Side-chain changes in a minibinder against a Hymenobacter glycosyltransferase

The target was a glycosyltransferase family 1 protein from Hymenobacter sp., possibly a single domain of it.

Target sequence: MLHFGYYGRLIPEKGIEVLRQLSEDPTVAGIEFHIWGEGEAYQADFFARHPQLRYHGPFAGRSELQAVLSGLDAYLLLSTHPEGLPIALLEVMSTGLPWLATDRGGVADIACDPLATRVIPMTSTYPEIKAAVLALAADIRAGRVSRTAQKALYATTFSSQVLVQRWRETLGLPPATR

Starting binder sequence: SEEEEALKEARKILKEAKESDSYIETLAYLEKILEIAVEKGMFDKVDEFLDIVENSMDDEELFDKLEELLQ

Backbone model:
């Protein structure tokens, strides 16, 4: 049994309805779908009506990040509207967890590993999203997706420390002392 | 003042960064804000800006904290 999840704001633009649809699809075998967060449109009564989408309550931020992600096999960000900075995907990368995301402007710029960082068009239909989810699941089951490689990619290229250091260099600022 | 004018320009650029749907474009806007702060010698704000970028968990937290910093 694989565990795929999402944490963040629970708003329609984050593709919550697609996650619900996947969780209730009888042809999506061997994957449990998990969700953390809060939002006005998705409260306790919604999750009571859709128990196959496993709701775990609000997300308390960084202090819970490692515990939340350690129980998952992949992270899903299936947004239907553009967002500029994919910080959540970068935080997921820091733990080595692979992700599948819709291409919403900034995501393709950080998707450097075709096995661990997967991108599909924001205009993807449900069958296309489902096919991508199942393909990721198959590659995880086959051991083709490396968490060690994902963590290394984050640490060398996309960490906030790398970004901040590049800015210090570009702007002629001294290196961080800590 | 020169500092107040720099903050007004920085807030305008931050709004553009927040509305951008491009990672590279957003980073370029944020770098431009840092450039302004460095040119004006506002190094306390530069340090705090960099700490916010390094420690934010998502873009909503990042922009909320940067908006507060630039008030």
């Amino acid at each position: 049994m694989l565990h795929f999840g999402y944490y963040g704001r629970l708003i329609p633009e984050k593709g919550i309805e697609v996650l619900r649809q996947l969780s209730e699809d009888p042809t999506v075998a061997g994957i449990e779908f998990h969700i953390w967060g809060e939002g006005e449109a998705y409260q306790a009564d919604f999750f009571a009506r859709h128990p196959q989408l496993r709701y775990h309550g609000p997300f308390a931020g960084r202090s819970e990040l490692q515990a939340v992600l350690s129980g998952l096999d992949a992270y899903l960000l299936l947004s239907t509207h553009p967002e500029g900075l994919p910080i959540a995907l970068l935080e997921v990368m820091s733990t080595g967890l692979p992700w599948l995301a819709t291409d919403r402007g900034g995501v393709a710029d950080i998707a450097c590993d075709p096995l661990a960082t997967r991108v599909i068009p924001m205009t993807s239909t449900y069958p296309e999203i489902k096919a991508a989810v199942l393909a990721l699941a198959a590659d995880i089951r086959a051991g083709r997706v490396s968490r060690t490689a994902q963590k290394a990619l984050y640490a060398t290229t996309f960490s906030s420390q790398v970004l901040v250091q590049r800015w210090r260099e570009t702007l002629g600022l001294p290196p961080a002392t800590r | 003042s020169e500092e107040e004018e720099a903050l007004k320009e920085a807030r305008k650029i931050l709004k553009e960064a927040k509305e951008s749907d491009s990672y590279i474009e957003t980073l370029a806007y944020l770098e431009k804000i840092l450039e302004i702060a460095v040119e004006k010698g506002m190094f306390d704000k530069v340090d705090e800006f960099l700490d916010i970028v390094e420690n934010s968990m998502d873009d909503e937290e990042l922009f909320d904290k940067l908006e507060e910093l630039l008030q």

All structures and effects on binding were computed, and none was measured by experiment.

After p.Ile24Phe in round 1, the binder was predicted to bind more tightly. In its second helix, the new ring packed against target Asp109, as isoleucine had. Neighbouring Tyr23 gained a backbone hydrogen bond to target Asp109 and contact with target Phe158, so the benefit may have been indirect. This design became the incumbent.

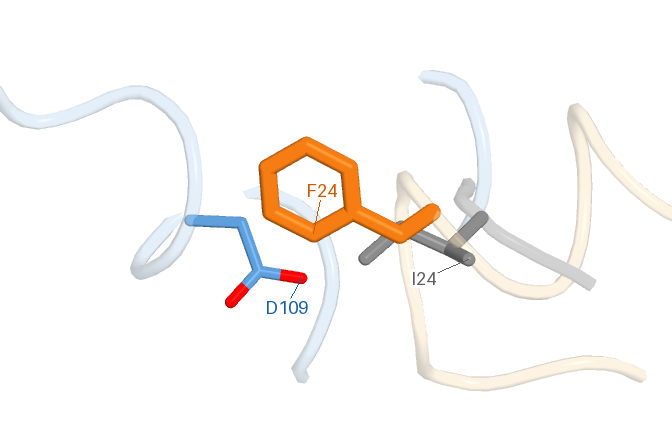
The p.Ile24Phe change beside target Asp109, with the old side chain in gray, the new one in orange and target residues in blue. Throughout, dashed lines are the polar contacts of just the one model drawn; the discussion ignores those that don't recur across predictions.

For p.Glu35Tyr + p.Val38Gln + p.Asp59Leu in round 2, predicted binding was greatly weakened relative to the incumbent, which was kept. Binder Glu35 had touched target Leu171, Val38 had met target Leu171 and Leu173, and loop residue Asp59 had lain against target Leu85. The variant could not be placed reliably, leaving the cause unresolved.

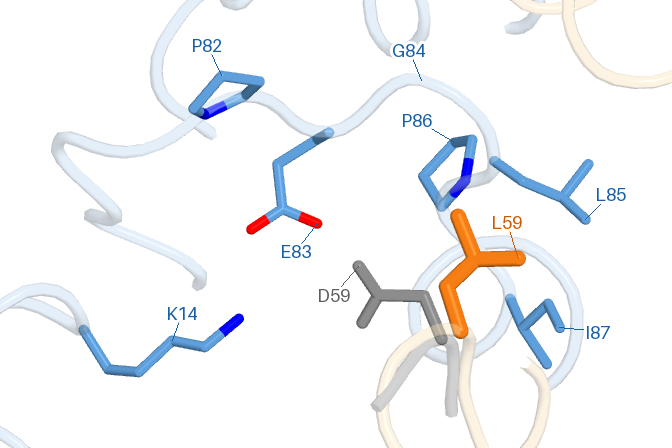
The p.Asp59Leu change near target Glu83, Leu85 and Ile87, with the variant laid onto the earlier pose.

In round 3, p.Asp21Ser + p.Thr26Arg brought a decrease in predicted binding and was dropped. The binder loop lost a backbone-to-backbone hydrogen bond from position 21 to target Gly106, while Arg26 only grazed target Leu85, where threonine had packed. Binder Leu27 also left target Trp167.

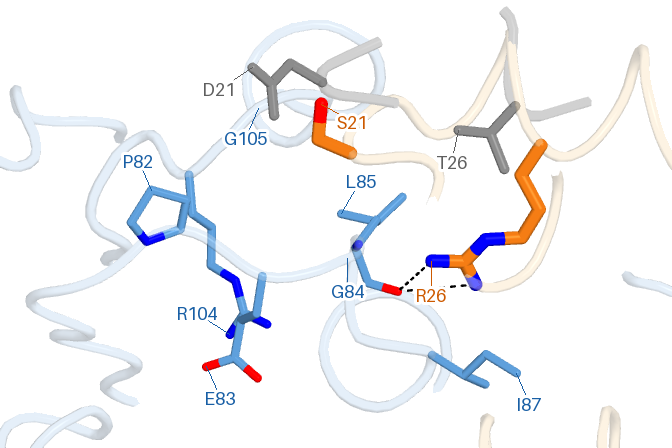
The p.Thr26Arg and p.Asp21Ser changes near target Gly84, Leu85 and Gly105.

When p.Tyr23Phe was introduced in round 4, the computed verdict was impairment, and tyrosine stayed. Phenylalanine kept the contacts with target Leu85, Asp109, Ile110 and Phe158, including the backbone hydrogen bond, and added target Leu90 and Gly106. The contacts did not explain why removing the hydroxyl was unfavourable.

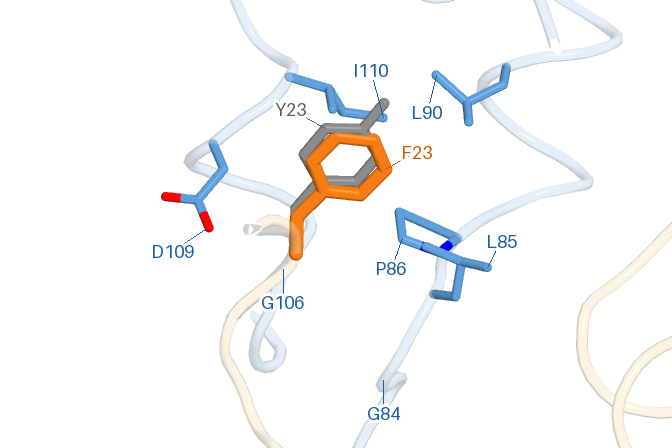
The p.Tyr23Phe change among target Leu85, Leu90, Asp109 and Ile110.

After p.Thr26Arg alone in round 5, the binder was expected to bind more loosely, and the incumbent stood. The long, charged side chain packed against target Gly84 instead of Leu85, suggesting that, in this background, it gave up a useful hydrophobic contact.

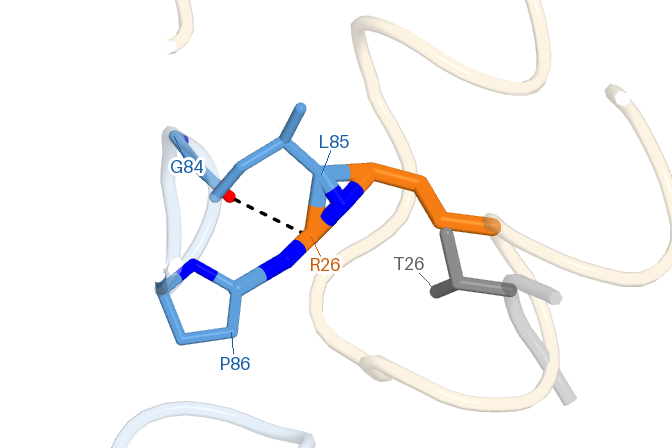
The p.Thr26Arg change beside target Gly84, Leu85 and Pro86.

For p.Met57Phe + p.Asp58Leu + p.Asp59Glu in round 6, predicted binding improved, and all three were carried forward. This binder loop found new partners. Met57 had met target Tyr7, Phe59, Gly61, Arg62 and Leu65, whereas Phe57 lay on target Ser160 and Leu163. Leu58 packed on target Leu90 and Glu91, where aspartate had made little contact. Position 59 moved from near the like-charged target Glu83 to target Arg62. Hydrophobic burial and reduced repulsion may both have helped, although no change was isolated.

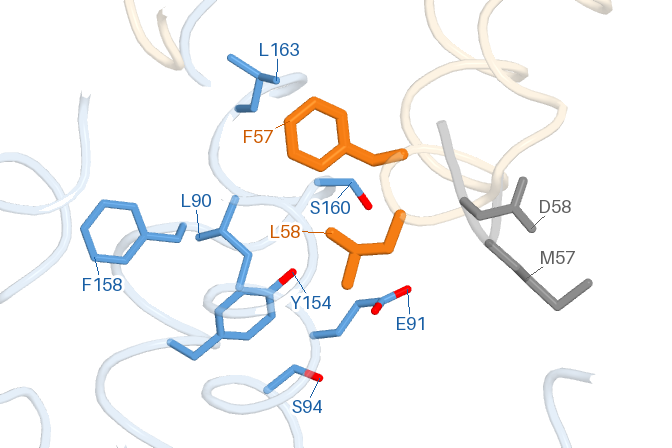
The p.Met57Phe and p.Asp58Leu changes near target Leu90, Glu91, Ser160 and Leu163, with the old binder laid onto the new pose.

In round 7, p.Glu35Asp + p.Leu58Phe produced a decrease in modelled binding and was discarded. The shorter Asp35 scarcely reached target Leu171. Phe58 met target Ile87, Leu90 and Tyr154 but not Glu91, and binder Val38 and Phe57 lost target Leu173 and Ser160, respectively. Either lost reach or added bulk could have been responsible.

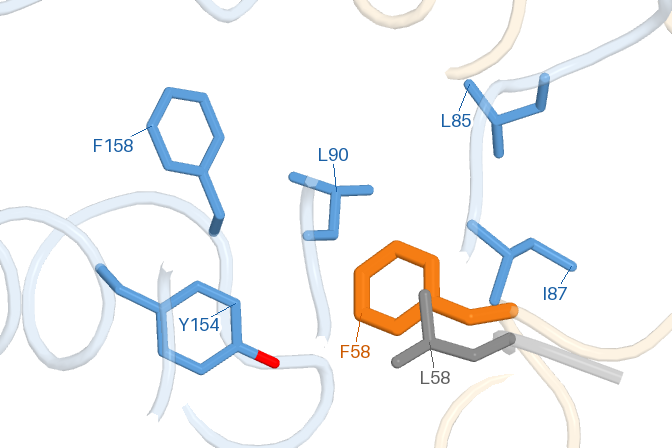
The p.Leu58Phe change near target Ile87, Leu90 and Tyr154, with the old binder laid onto the new pose.

When p.Phe24Asp + p.Leu50Arg + p.Val53Ile was introduced in round 8, the predicted verdict was severe impairment, and the incumbent remained. No dependable pose emerged. Binder Phe24 had rested on target Asp109, while Leu50 and Val53, in the third helix, had covered target Val164, Arg168 and Trp167. Placing aspartate by aspartate and arginine by arginine plausibly caused repulsion.

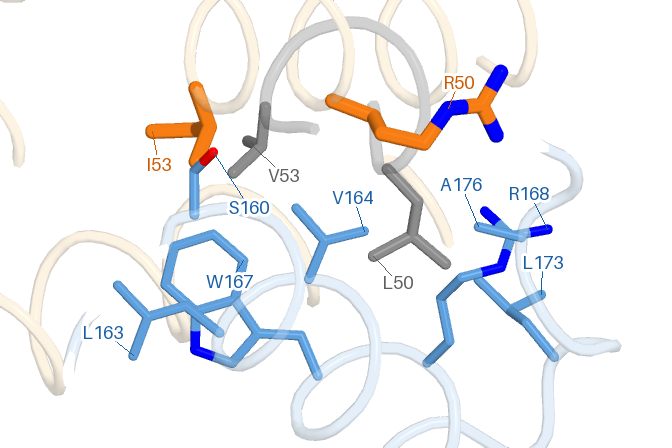
The p.Val53Ile and p.Leu50Arg changes near target Val164, Trp167 and Arg168.

After p.Asp21Ser + p.Leu27Ala in round 9, the binder was predicted to bind much more tightly and became the incumbent. Ser21 settled on target Gly84, which aspartate had only brushed. Ala27 kept target Leu163 but released Trp167. Binder Tyr23 gained a hydrogen bond to the backbone of target Phe158, and binder Phe24 packed against that residue. Smaller side chains may have let the helix reseat, but serine had also appeared in the unfavourable round 3, and neither change was tested alone.

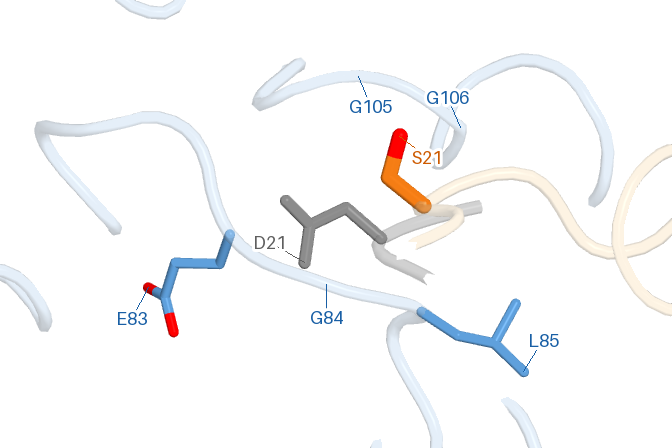
The p.Asp21Ser change near target Glu83, Gly84 and Gly106.

For p.Phe49Lys + p.Leu50Val in round 10, computed binding was greatly weakened, and neither was retained. The variant's placement was uncertain. Binder Leu50 had packed on target Val164, Trp167 and Arg168, which the shorter valine might reach less well. Binder Phe49 had hardly touched the target, so lysine there may instead have disturbed the binder's own packing.

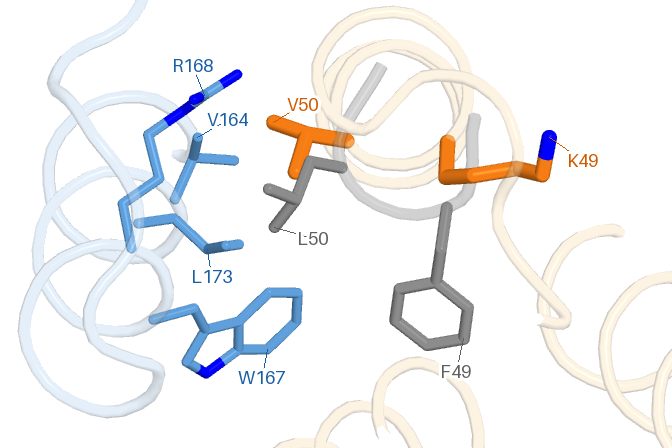
The p.Leu50Val and p.Phe49Lys changes near target Val164, Trp167 and Arg168.

In round 11, p.Thr26Arg + p.Asn55Asp gave an increase in predicted binding, and both were adopted. Arg26 packed on target Leu85, which threonine by then barely reached. Asp55 formed a salt bridge with target Arg178, where asparagine had had no stable partner. The bridge may have supplied the gain, or the altered background may have suited arginine better than in rounds 3 and 5.

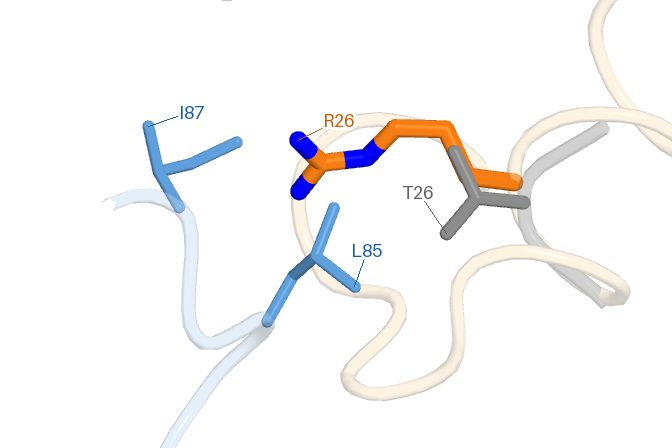
The p.Thr26Arg change beside target Leu85 and Ile87.

When p.Ser21Tyr + p.Leu34Met was introduced in round 12, the modelled verdict was severe impairment, and the pair was dropped. Tyr21 added target Glu83 to serine's Gly84 contact, and Met34 matched leucine's contacts with target Trp167 and Leu171. However, binder Val38 and Val46 both lost target Leu173, which met binder Phe43 instead, suggesting poorer seating of the helices.

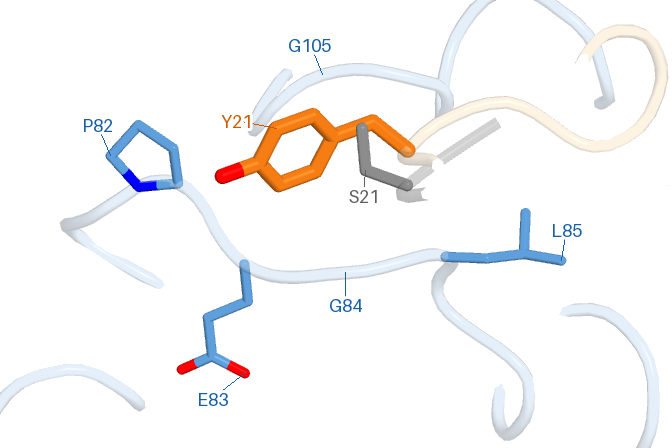
The p.Ser21Tyr change beside target Glu83 and Gly84.

After p.Val53Gln + p.Glu59Tyr in round 13, the binder was expected to bind far more loosely, and the incumbent was kept. Gln53 made no lasting contact, whereas valine had packed on target Val164 and Trp167. Tyr59 exchanged a salt bridge with target Arg62 for packing on target Ile87 and a hydrogen bond to target Glu91, which apparently did not offset the losses.

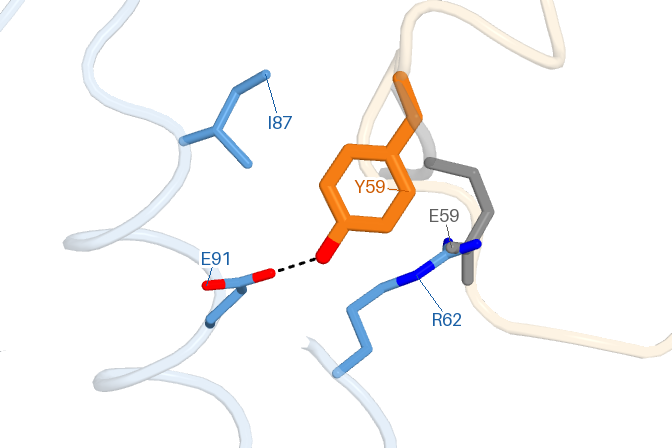
The p.Glu59Tyr change near target Arg62, Ile87 and Glu91, with the old binder laid onto the new pose.

For p.Val53Asp in round 14, predicted binding was greatly weakened, and valine stayed. Aspartate left target Val164 and Trp167 and only skimmed Ser160 and Gln161, while binder Glu54 lost its backbone hydrogen bond to target Ser160. Burying a carboxylate is costly, so this single change suggested a need for a nonpolar residue, consistent with round 13.

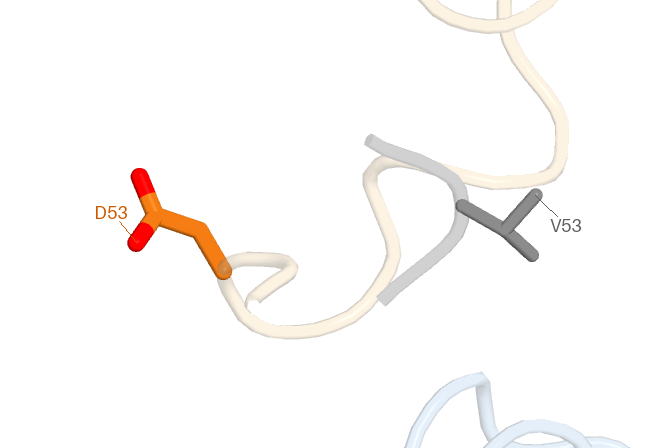
The p.Val53Asp change, with the old binder laid onto the new pose and no target residue close enough to draw.

In round 15, p.Glu54Asn made essentially no difference to predicted binding and was not adopted. Asparagine kept the backbone hydrogen bond to target Ser160 but lost packing on target Gln161 and a salt bridge with target Arg178. Those contacts seemed dispensable, perhaps because binder Asp55 could also pair with that arginine.

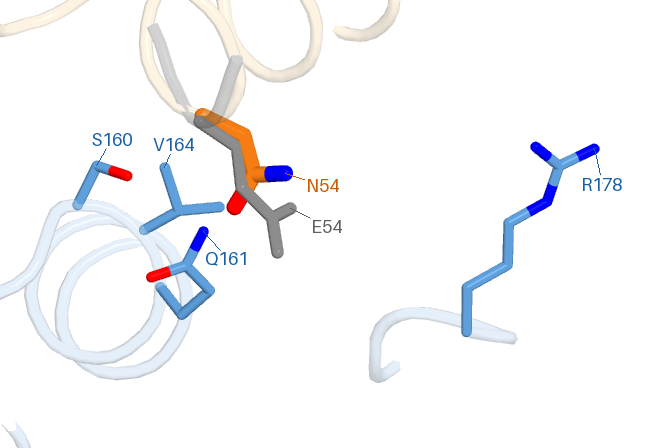
The p.Glu54Asn change near target Ser160, Gln161 and Arg178.

The best design came from round 11 and was predicted to bind far better than the start, with a confidently modelled interface. It carried p.Asp21Ser + p.Ile24Phe + p.Thr26Arg + p.Leu27Ala + p.Asn55Asp + p.Met57Phe + p.Asp58Leu + p.Asp59Glu.

Final binder sequence: SEEEEALKEARKILKEAKESSSYFERAAYLEKILEIAVEKGMFDKVDEFLDIVEDSFLEEELFDKLEELLQ

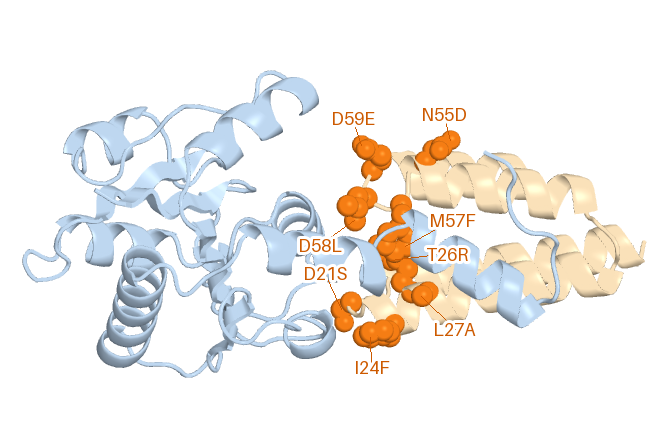
The final complex, with the target in pale blue, the binder in pale orange and side chains that differ from the start as orange spheres.

Overall, the predictions favoured nonpolar coverage of target Leu163, Val164, Trp167, Leu171 and Leu173, supplied by binder Leu30, Leu34, Val38, Val46, Leu50, Val53 and Phe57, with binder Leu58 on target Ile87 and Leu90. They favoured binder Tyr23 and Phe24 around target Asp109, Ile110 and Phe158. With less certainty, because the changes came in groups, they favoured small residues at binder positions 21 and 27 and acids at 55 and 59, facing target Arg178 and Arg62. Binder Arg26 was acceptable only in a later combination, and position 54 tolerated asparagine. The clearest changes to avoid were aspartate at binder position 53 and removal of the Tyr23 hydroxyl, while combinations that replaced binder Leu50, put glutamine at 53 or placed tyrosine at 21 also fared poorly in the models.